The target is a gamma-butyrobetaine hydroxylase-like N-terminal domain-containing protein from Planctomycetia, and the binder is an antibody Fv. Nothing here is measured in a lab: the structures and the effects of mutations all come from computational prediction.

Target sequence: MDAPKSIEASRDDRELRITWNDGHQSAYGFKYLREQCQCAQCVDEITGELLLDPDSVPTDIQINDAKLVGNYALKIIWSNGHDTGLYTWIRLRELCHSSTGQQPPTGTDD

Starting design: VH: QVQLQQSGAELVKPGASVKISCKASGYFFTKFLLNWVKQRPGKGLEWIGQILPGSGYTNYNGKFKGKATLTADKSSSTAYMQFSSLTSEDSAVYFCARLPLPGVSSRSYWGQGTTLTVSS VL: DIQMTQTTSSLSASLGDRVSISCRASQDIEKYLNWYQQKPDGTVKLLIHYASKLYSGVPSRFSGSGFGTDYSLTITNLEQEDIATYFCQQAILTPLTFGAGTKLEIK

Backbone model:
């Protein structure tokens, strides 16, 4: 999985947008992306139990900073102080609910 | 207890294909990258690639593209590595491994290794 | 690709000794470096991640240090169970790459 062509964050739309090298485009709402963090504070690595309380994630959460980690990942520093959010390109592609007409997952507790 | 249990040793002829398995237990198989590593004496350890078993997405060392194919079966928690067009250069011990993800996860587990011998 | 160099291929030391194993990267790897132990039976275990962080369950006589291109693994109070080959591995760029290993024997 190669690094994307571009990564854009829209503060107003609260959305991270990625254009991939194959031309595929994806978009991730900030709250959704924060809830999908797989770091050891958010997900138990053995059981898969969600440790993150989704209700603790502000609906108006923002990205304060984002940094490339090597050639394979994006590290995100969130406005609520969470800074262990590392997302590999493989993971971001798996999470992809792109502008190609795909909808977000419907498996949330709504 | 986390375990990565690999299939047994293989003795194959040049030009053949082989499929090595890695059965995971004791952790959430679909959510973590599983890596494959080749070990030859005198050549050290070489990273072949990785798979995210939940989606099947892969990342390969360019040296092994077209040579190795990584797959996973979520229902059996088993990853596979298939080699094609085998040569004597492919004789090695092969490991599946969960490697630490920098700054995020410190967990690491290695399979016991699978010896592949390519002999005419 | 990042080349990882362990210039010492083998070491002999006595029980109770202190040894250090060096690992050099061909470019800055920003402490994205792991150390592994491979026992004579072939089993592999993580010792150190992120240059200096001790993996859970690893004895405190193991330590890692370094930054930039130069890293080391230090073992103090050597024990018989420390007979193994030690590999460094960089984790900043794919393809991930390993050093050739340093074999430790206890005389």
């Amino acid at each position: 999985m190669d690094a994307p062509k571009s990564i854009e964050a829209s503060r107003d739309d609260r959305e991270l947008r990625i254009t991939w090298n194959d031309g595929h485009q994806s978009a991730y709402g900030f709250k959704y992306l924060r809830e999908q963090c797989q770091c050891a504070q958010c997900v138990d690595e053995i059981t898969g139990e969600l440790l993150l309380d989704p209700d603790s994630v502000p609906t108006d959460i923002q990205i304060n900073d984002a940094k490339l980690v090597g050639n394979y990942a994006l590290k995100i520093i969130w406005s609520n102080g969470h800074d262990t959010g590392l997302y590999t390109w493989i993971r971001l592609r798996e999470l992809c609910h792109s502008s190609t007409g795909q909808q977000p997952p419907t498996g949330t507790d709504d | 207890q986390v375990q990565l249990q690999q299939s047994g040793a293989e003795l194959v002829k040049p030009g053949a294909s082989v499929k090595i398995s890695c059965k995971a237990s004791g952790y959430f198989f679909t959510k973590f990258l599983l890596n494959w590593v080749k070990q030859r004496p005198g050549k050290g350890l070489e990273w072949i690639g990785q798979i995210l078993p939940g989606s099947g997405y892969t990342n390969y060392n360019g040296k092994f593209k077209g040579k190795a194919t990584l797959t996973a079966d979520k229902s059996s928690s088993t990853a596979y590595m298939q080699f094609s067009s085998l040569t004597s250069e492919d004789s090695a011990v092969y490991f599946c491994a969960r490697l630490p993800l920098p700054g995020v996860s410190s967990r690491s587990y290695w399979g016991q290794g699978t010896t592949l011998t390519v002999s005419s | 690709d990042i080349q990882m160099t362990q210039t010492t291929s083998s070491l002999s030391a006595s029980l109770g000794d202190r040894v250090s194993i060096s690992c050099r990267a061909s470019q800055d790897i920003e402490k994205y470096l792991n150390w592994y132990q491979q026992k004579p039976d072939g089993t592999v275990k993580l010792l150190i991640h992120y240059a200096s962080k001790l993996y859970s369950g690893v004895p405190s006589r193991f330590s890692g240090s370094g930054f930039g291109t130069d890293y080391s693994l230090t073992i103090t109070n050597l024990e018989q169970e420390d007979i193994a080959t030690y590999f460094c591995q960089q984790a900043i760029l794919t393809p991930l790459t390993f050093g050739a290993g340093t074999k430790l024997e206890i005389k």

Numbering is sequential along each chain. Binder residues are marked VH or VL, and unmarked residues belong to the target.

In the starting model, CDR-H1 and CDR-H3 gather around the target loop carrying E45 and I46. CDR-H2 lies against the helical residues I90, R93 and E94 and reaches M1, while the light chain covers V69 through Y72. Each step mutates the parent, meaning the best design so far.

Step 1 is VH V104F, in CDR-H3, where the valine rests against L86 on a target strand. Does the variant show enhanced predicted affinity over the parent?

Result: No, diminished. The phenylalanine touches both L86 and Q38, but VH L101 loses T88 and VH K31 moves away from R91. The larger ring may be displacing its neighbours.

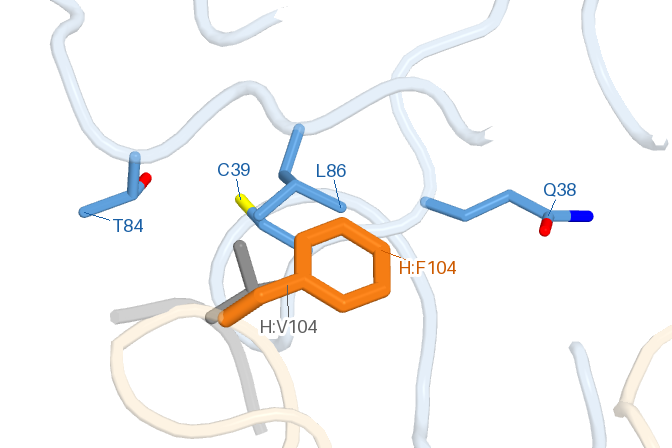
VH V104F near target Q38, C39, T84 and L86, with the old side chain gray, the new one orange and the target's residues blue. Dashes in these pictures mark polar contacts in a single prediction; the discussion ignores those that don't recur across predictions.

Step 2 is VH F32M, replacing a CDR-H1 ring that leans on E45. Would it compromise the binder's modelled hold?

Result: Unlikely; the hold probably stays about the same. Methionine keeps the E45 contact, and VH K31 gains a salt bridge to E94. A flexible nonpolar chain seems able to stand in for the ring.

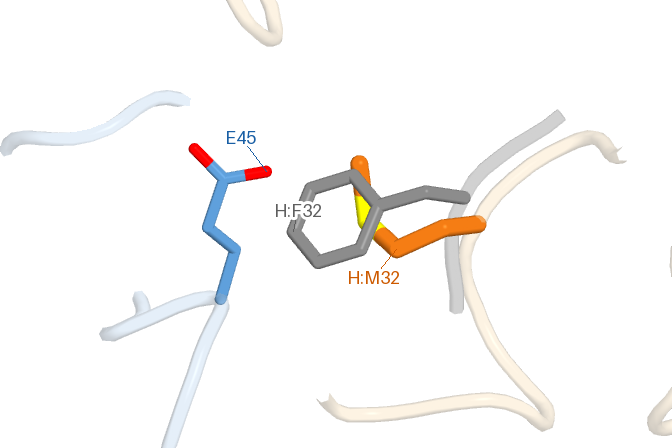
VH F32M beside target E45.

Step 3 is VH F32G + VH Y57D + VH S105K. The phenylalanine touches E45, the serine hydrogen bonds to it, and the CDR-H2 tyrosine lies across M1, R93 and E94. Is predicted affinity left intact?

Result: No, it drops sharply, and the binder can no longer be placed reliably. Removing two rings and putting a negative charge near E94 are plausible causes, but their effects cannot be separated.

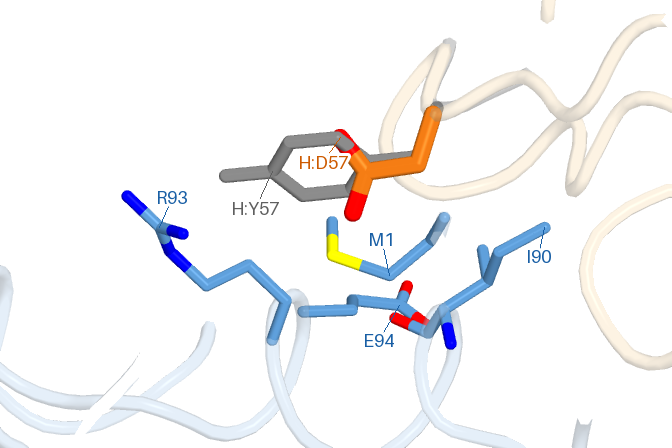
The VH Y57D site with target M1, I90, R93 and E94.

Step 4 is VH F28T + VH G54S + VH L101G. VH F28 touches G48 and makes a backbone hydrogen bond with I46, VH G54 grazes E94, and VH L101 sits against Y72 and T88. Is the binder expected to bind better or worse?

Result: Much worse, apparently. The threonine keeps the backbone bond and adds a hydrogen bond to T47, and the serine bonds to E94, but the glycine makes no lasting contact. The new polar contacts may not repay the lost hydrophobic bulk.

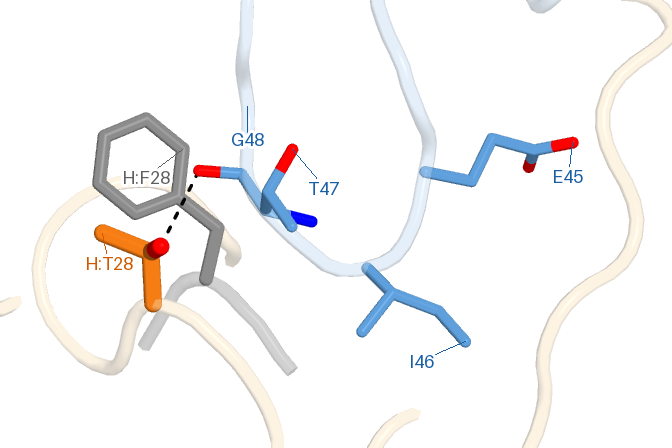
VH F28T along target E45, I46, T47 and G48.

Step 5 is VH L101Y + VH S105P + VL T94R. The leucine contacts Y72 and T88, and the serine bonds to E45. The CDR-L3 threonine touches Y72 and bonds to N71 through both backbone and side chain. Is computed affinity enhanced?

Result: No, diminished. The arginine keeps N71 and Y72 and reaches the M1 backbone, but the tyrosine shifts to L86 and the proline gives up E45. VH Y27 and VH F28 also lose contacts with I46, suggesting a looser grip on that loop.

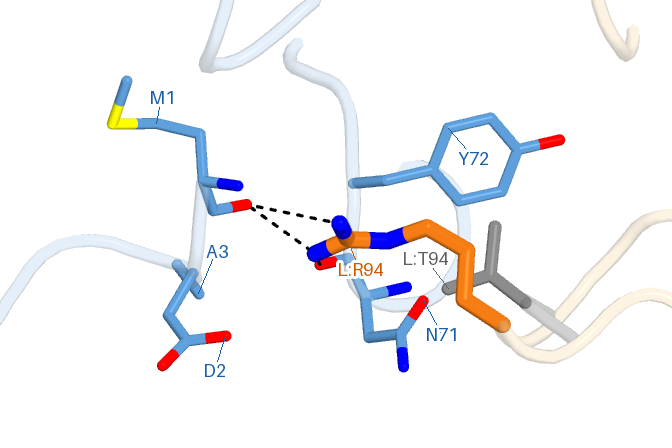
VL T94R with target M1, D2, A3, N71 and Y72.

Step 6 is VH Y57K + VH L101W + VL L93M. The tyrosine covers M1, R93 and E94, the VH leucine meets Y72 and T88, and the VL leucine lies along G70 and N71. Would the modelled hold suffer?

Result: Yes, probably severely. No dependable binding arrangement emerges. As in step 3, a charged residue replaces VH Y57, though crowding by the tryptophan could matter just as much.

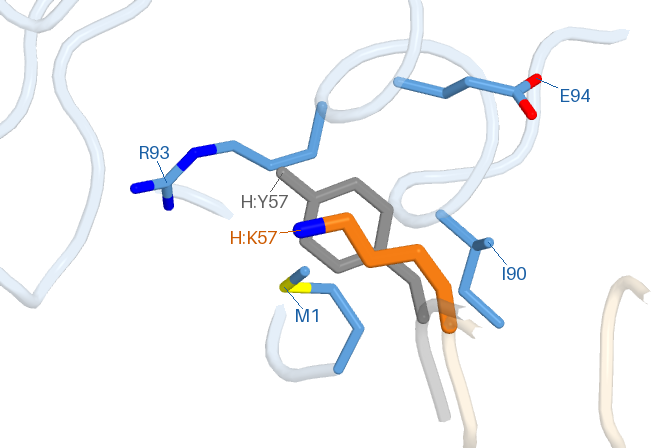
The VH Y57K site with target M1, I90, R93 and E94.

Step 7 is VL T94M alone, replacing the threonine that bonds to N71 and touches Y72. Does predicted affinity stay where it is?

Result: No, it actually increases, and this variant becomes the parent. Methionine gives up the side-chain hydrogen bond but keeps the backbone bond to N71 and the Y72 contact, while VH Y57 gains I90. A nonpolar chain beside the Y72 ring seems worth more than the hydroxyl.

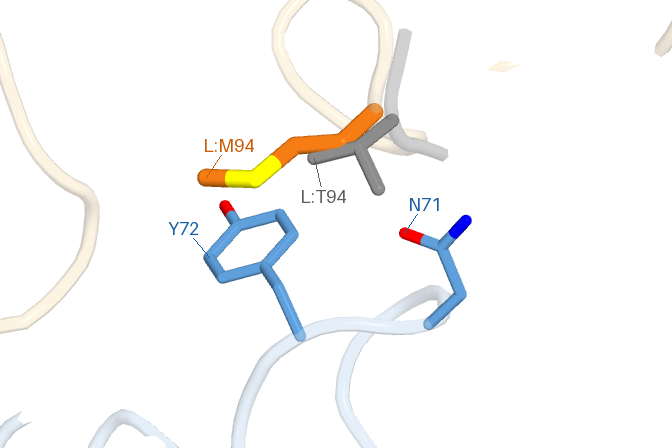
VL T94M beside target N71 and Y72.

Step 8 is VH K31Y + VH R107K + VL I92L. In the parent, the CDR-H1 lysine only brushes Q38, the CDR-H3 arginine lies against E45 and I46, and the isoleucine touches G70. Is binding expected to be better or worse?

Result: Better, and all three mutations are carried forward. The tyrosine settles against Q38 and V43, with a backbone hydrogen bond to Q38, while the other two keep their predecessors' contacts. The ring is the most visible change, but this step cannot assign the credit.

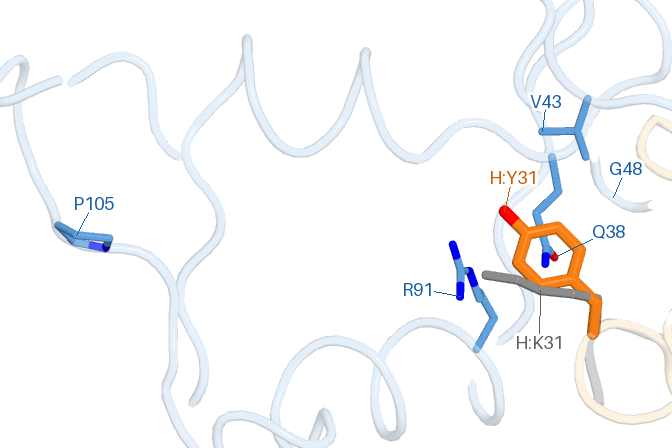
VH K31Y among target Q38, V43, G48, R91 and P105.

Step 9 is VH Y31K + VL L92I + VL M94L. It reverts the residues touching Q38, V43 and G70, and replaces the methionine at N71 and Y72. Does predicted affinity improve on the parent?

Result: No, it is comparable, so the parent stays. The lysine loses V43 but bonds to Q38 and the G48 backbone, and both VL contacts persist. The tyrosine thus looks dispensable in this combination, and leucine seems an acceptable partner for Y72.

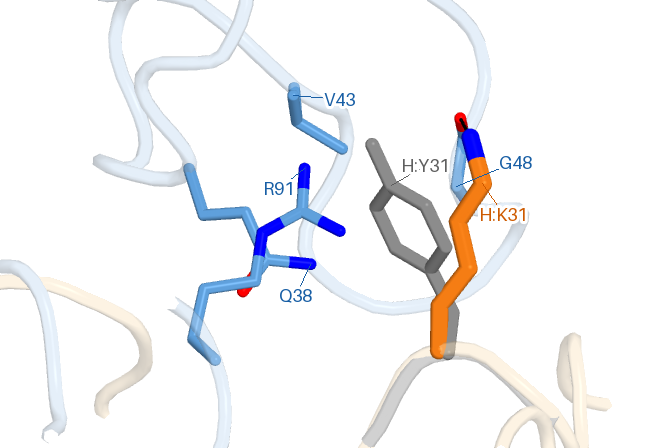
VH Y31K among target Q38, V43, G48 and R91.

Step 10 is VL L92A, shortening the CDR-L3 side chain that rests on G70. Would that weaken the modelled hold?

Result: Yes, it likely would. Alanine only skims G70, N71 and Y72. Glycine offers no side chain, so the binder probably has to supply the bulk, as leucine and isoleucine do.

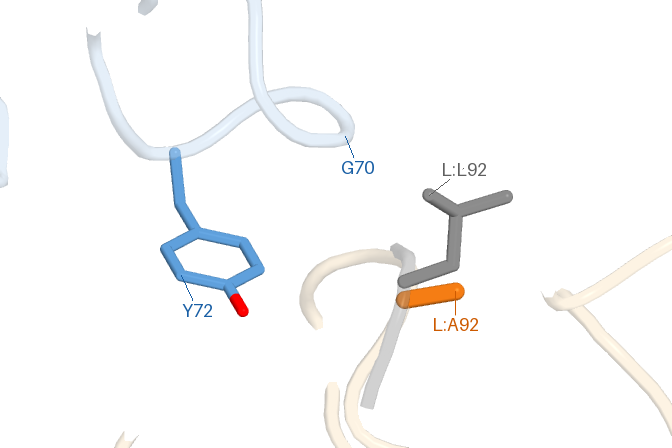
VL L92A near target G70 and Y72.

Step 11 is VH L101T + VH V104M + VH K107W, all in CDR-H3. The leucine now touches T88, the valine Q38 and L86, and the lysine E45 and I46. Is computed affinity preserved?

Result: No, it drops. Methionine and tryptophan keep the old partners, but threonine hardly reaches L86. Hydrogen bonds also vanish between VH F28 and I46, VH T58 and M1, and VH S105 and E45. Reshaping this loop may shift the whole binder.

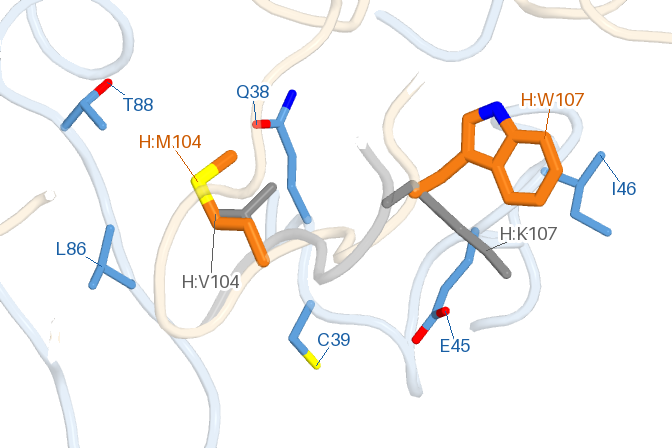
VH V104M and VH K107W with target Q38, C39, E45, I46, L86 and T88.

Step 12 is VH L101F alone, at the leucine touching T88. Should we predict better or worse binding?

Result: Worse, apparently. The ring touches both Y72 and T88, and elsewhere VH Y57 gains H97 and VH Y109 gains I46, so the contacts do not explain the decline. Leucine may simply fit this space better.

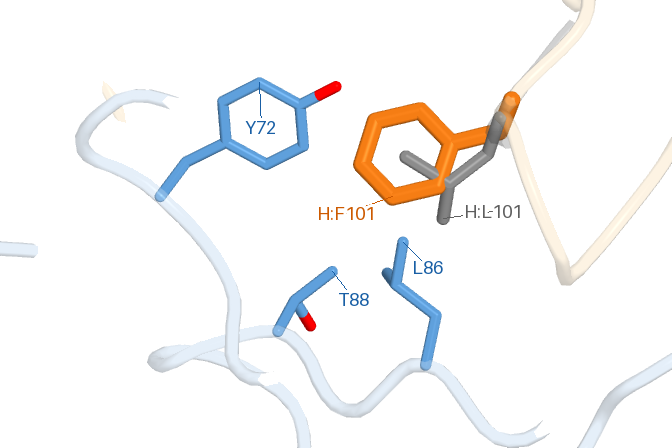
VH L101F with target Y72, L86 and T88.

Step 13 is VH T58F + VH R98I + VH K107R. The CDR-H2 threonine pairs its backbone with that of M1, the CDR-H3 arginine bonds to the E45 backbone, and the lysine lies against E45 and I46. Is predicted affinity enhanced?

Result: No, greatly diminished. The restored VH R107 forms a salt bridge with E45, but the phenylalanine loses the M1 bond and the isoleucine has no stable partner. VH S55 also loses its hydrogen bonds to E94. Losing anchors at both ends of the site likely outweighs the salt bridge.

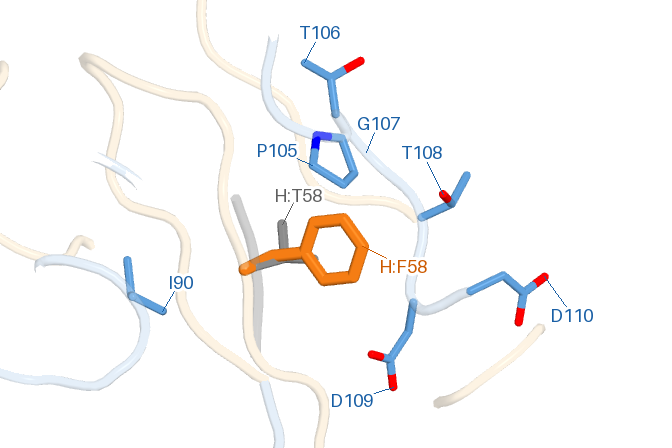
VH T58F with target I90 and the tail from P105 to D110.

Step 14 is VH F32M + VH Y57F + VH S106H. The phenylalanine touches E45, the tyrosine spans M1, I90, R93 and E94, and the CDR-H3 serine bonds to E45 through backbone and side chain. Would the modelled hold be compromised?

Result: Yes, probably. The first two positions keep their contacts, while histidine retains only the backbone bond. Since VH F32M was neutral on an earlier parent, the missing serine or tyrosine hydroxyl is the likelier cause.

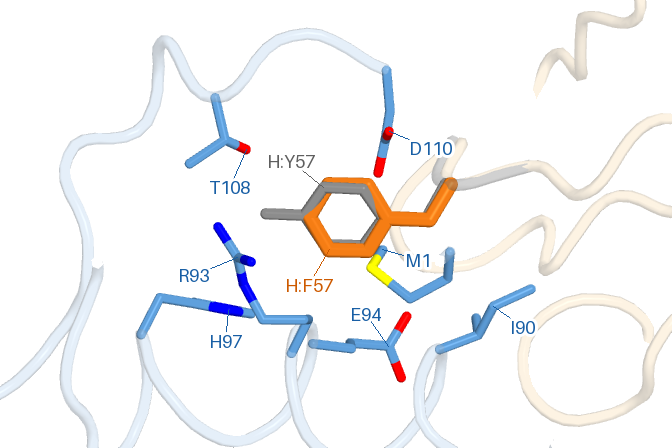
VH Y57F with target M1, I90, R93, E94, H97, T108 and D110.

Step 15 is VH Y31W + VH R98Q + VH S105L. The tyrosine sits against Q38 and V43, the arginine bonds to the E45 backbone, and the serine also bonds to E45. Does predicted affinity hold up?

Result: No, it drops. Tryptophan keeps the tyrosine's contacts, but glutamine loses E45 and leucine touches it without bonding. VH F28 and VH F32 lose contacts on the same loop, which suggests that polar anchors at E45 help seat CDR-H1.

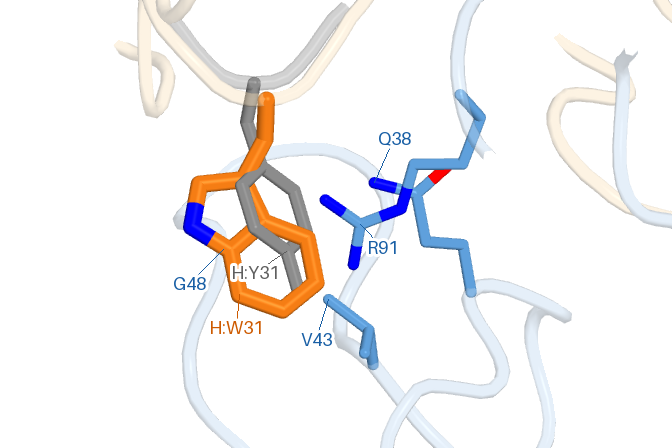
VH Y31W among target Q38, V43, G48 and R91.

The best design overall comes from step 8 and carries VH K31Y + VH R107K + VL I92L + VL T94M. Its interface is modelled with confidence, and it is predicted to bind far better than the start.

Final design: VH: QVQLQQSGAELVKPGASVKISCKASGYFFTYFLLNWVKQRPGKGLEWIGQILPGSGYTNYNGKFKGKATLTADKSSSTAYMQFSSLTSEDSAVYFCARLPLPGVSSKSYWGQGTTLTVSS VL: DIQMTQTTSSLSASLGDRVSISCRASQDIEKYLNWYQQKPDGTVKLLIHYASKLYSGVPSRFSGSGFGTDYSLTITNLEQEDIATYFCQQALLMPLTFGAGTKLEIK

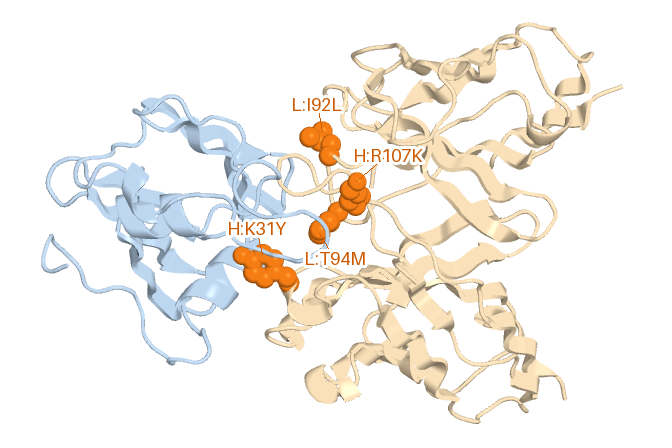
The final complex, with the target pale blue, the binder pale orange and the side chains that differ from the start as orange spheres.

So what does this target want? Around E45 and I46, the predictions favor hydrogen-bond donors at VH R98, VH S105 and VH S106, backbone pairing from VH F28, and nonpolar cover from VH Y27 and VH F32. At the helix and M1, they favor keeping the VH Y57 ring and the hydrogen bonds of VH S55 and VH T58, though most of this evidence comes from combined mutations.

Along G70 to Y72, they favor sizeable nonpolar side chains: leucine or isoleucine at VL 92, and methionine or perhaps leucine at VL 94. Near L86 and T88, they favor the modest bulk of VH L101 and VH V104, while VH 31 appears to accept tyrosine or lysine.

The predictions argue against phenylalanine at VH 101 or VH 104 and alanine at VL 92. Less directly, they also warn against putting a charge at VH 57 or removing the hydrogen bonds to E45.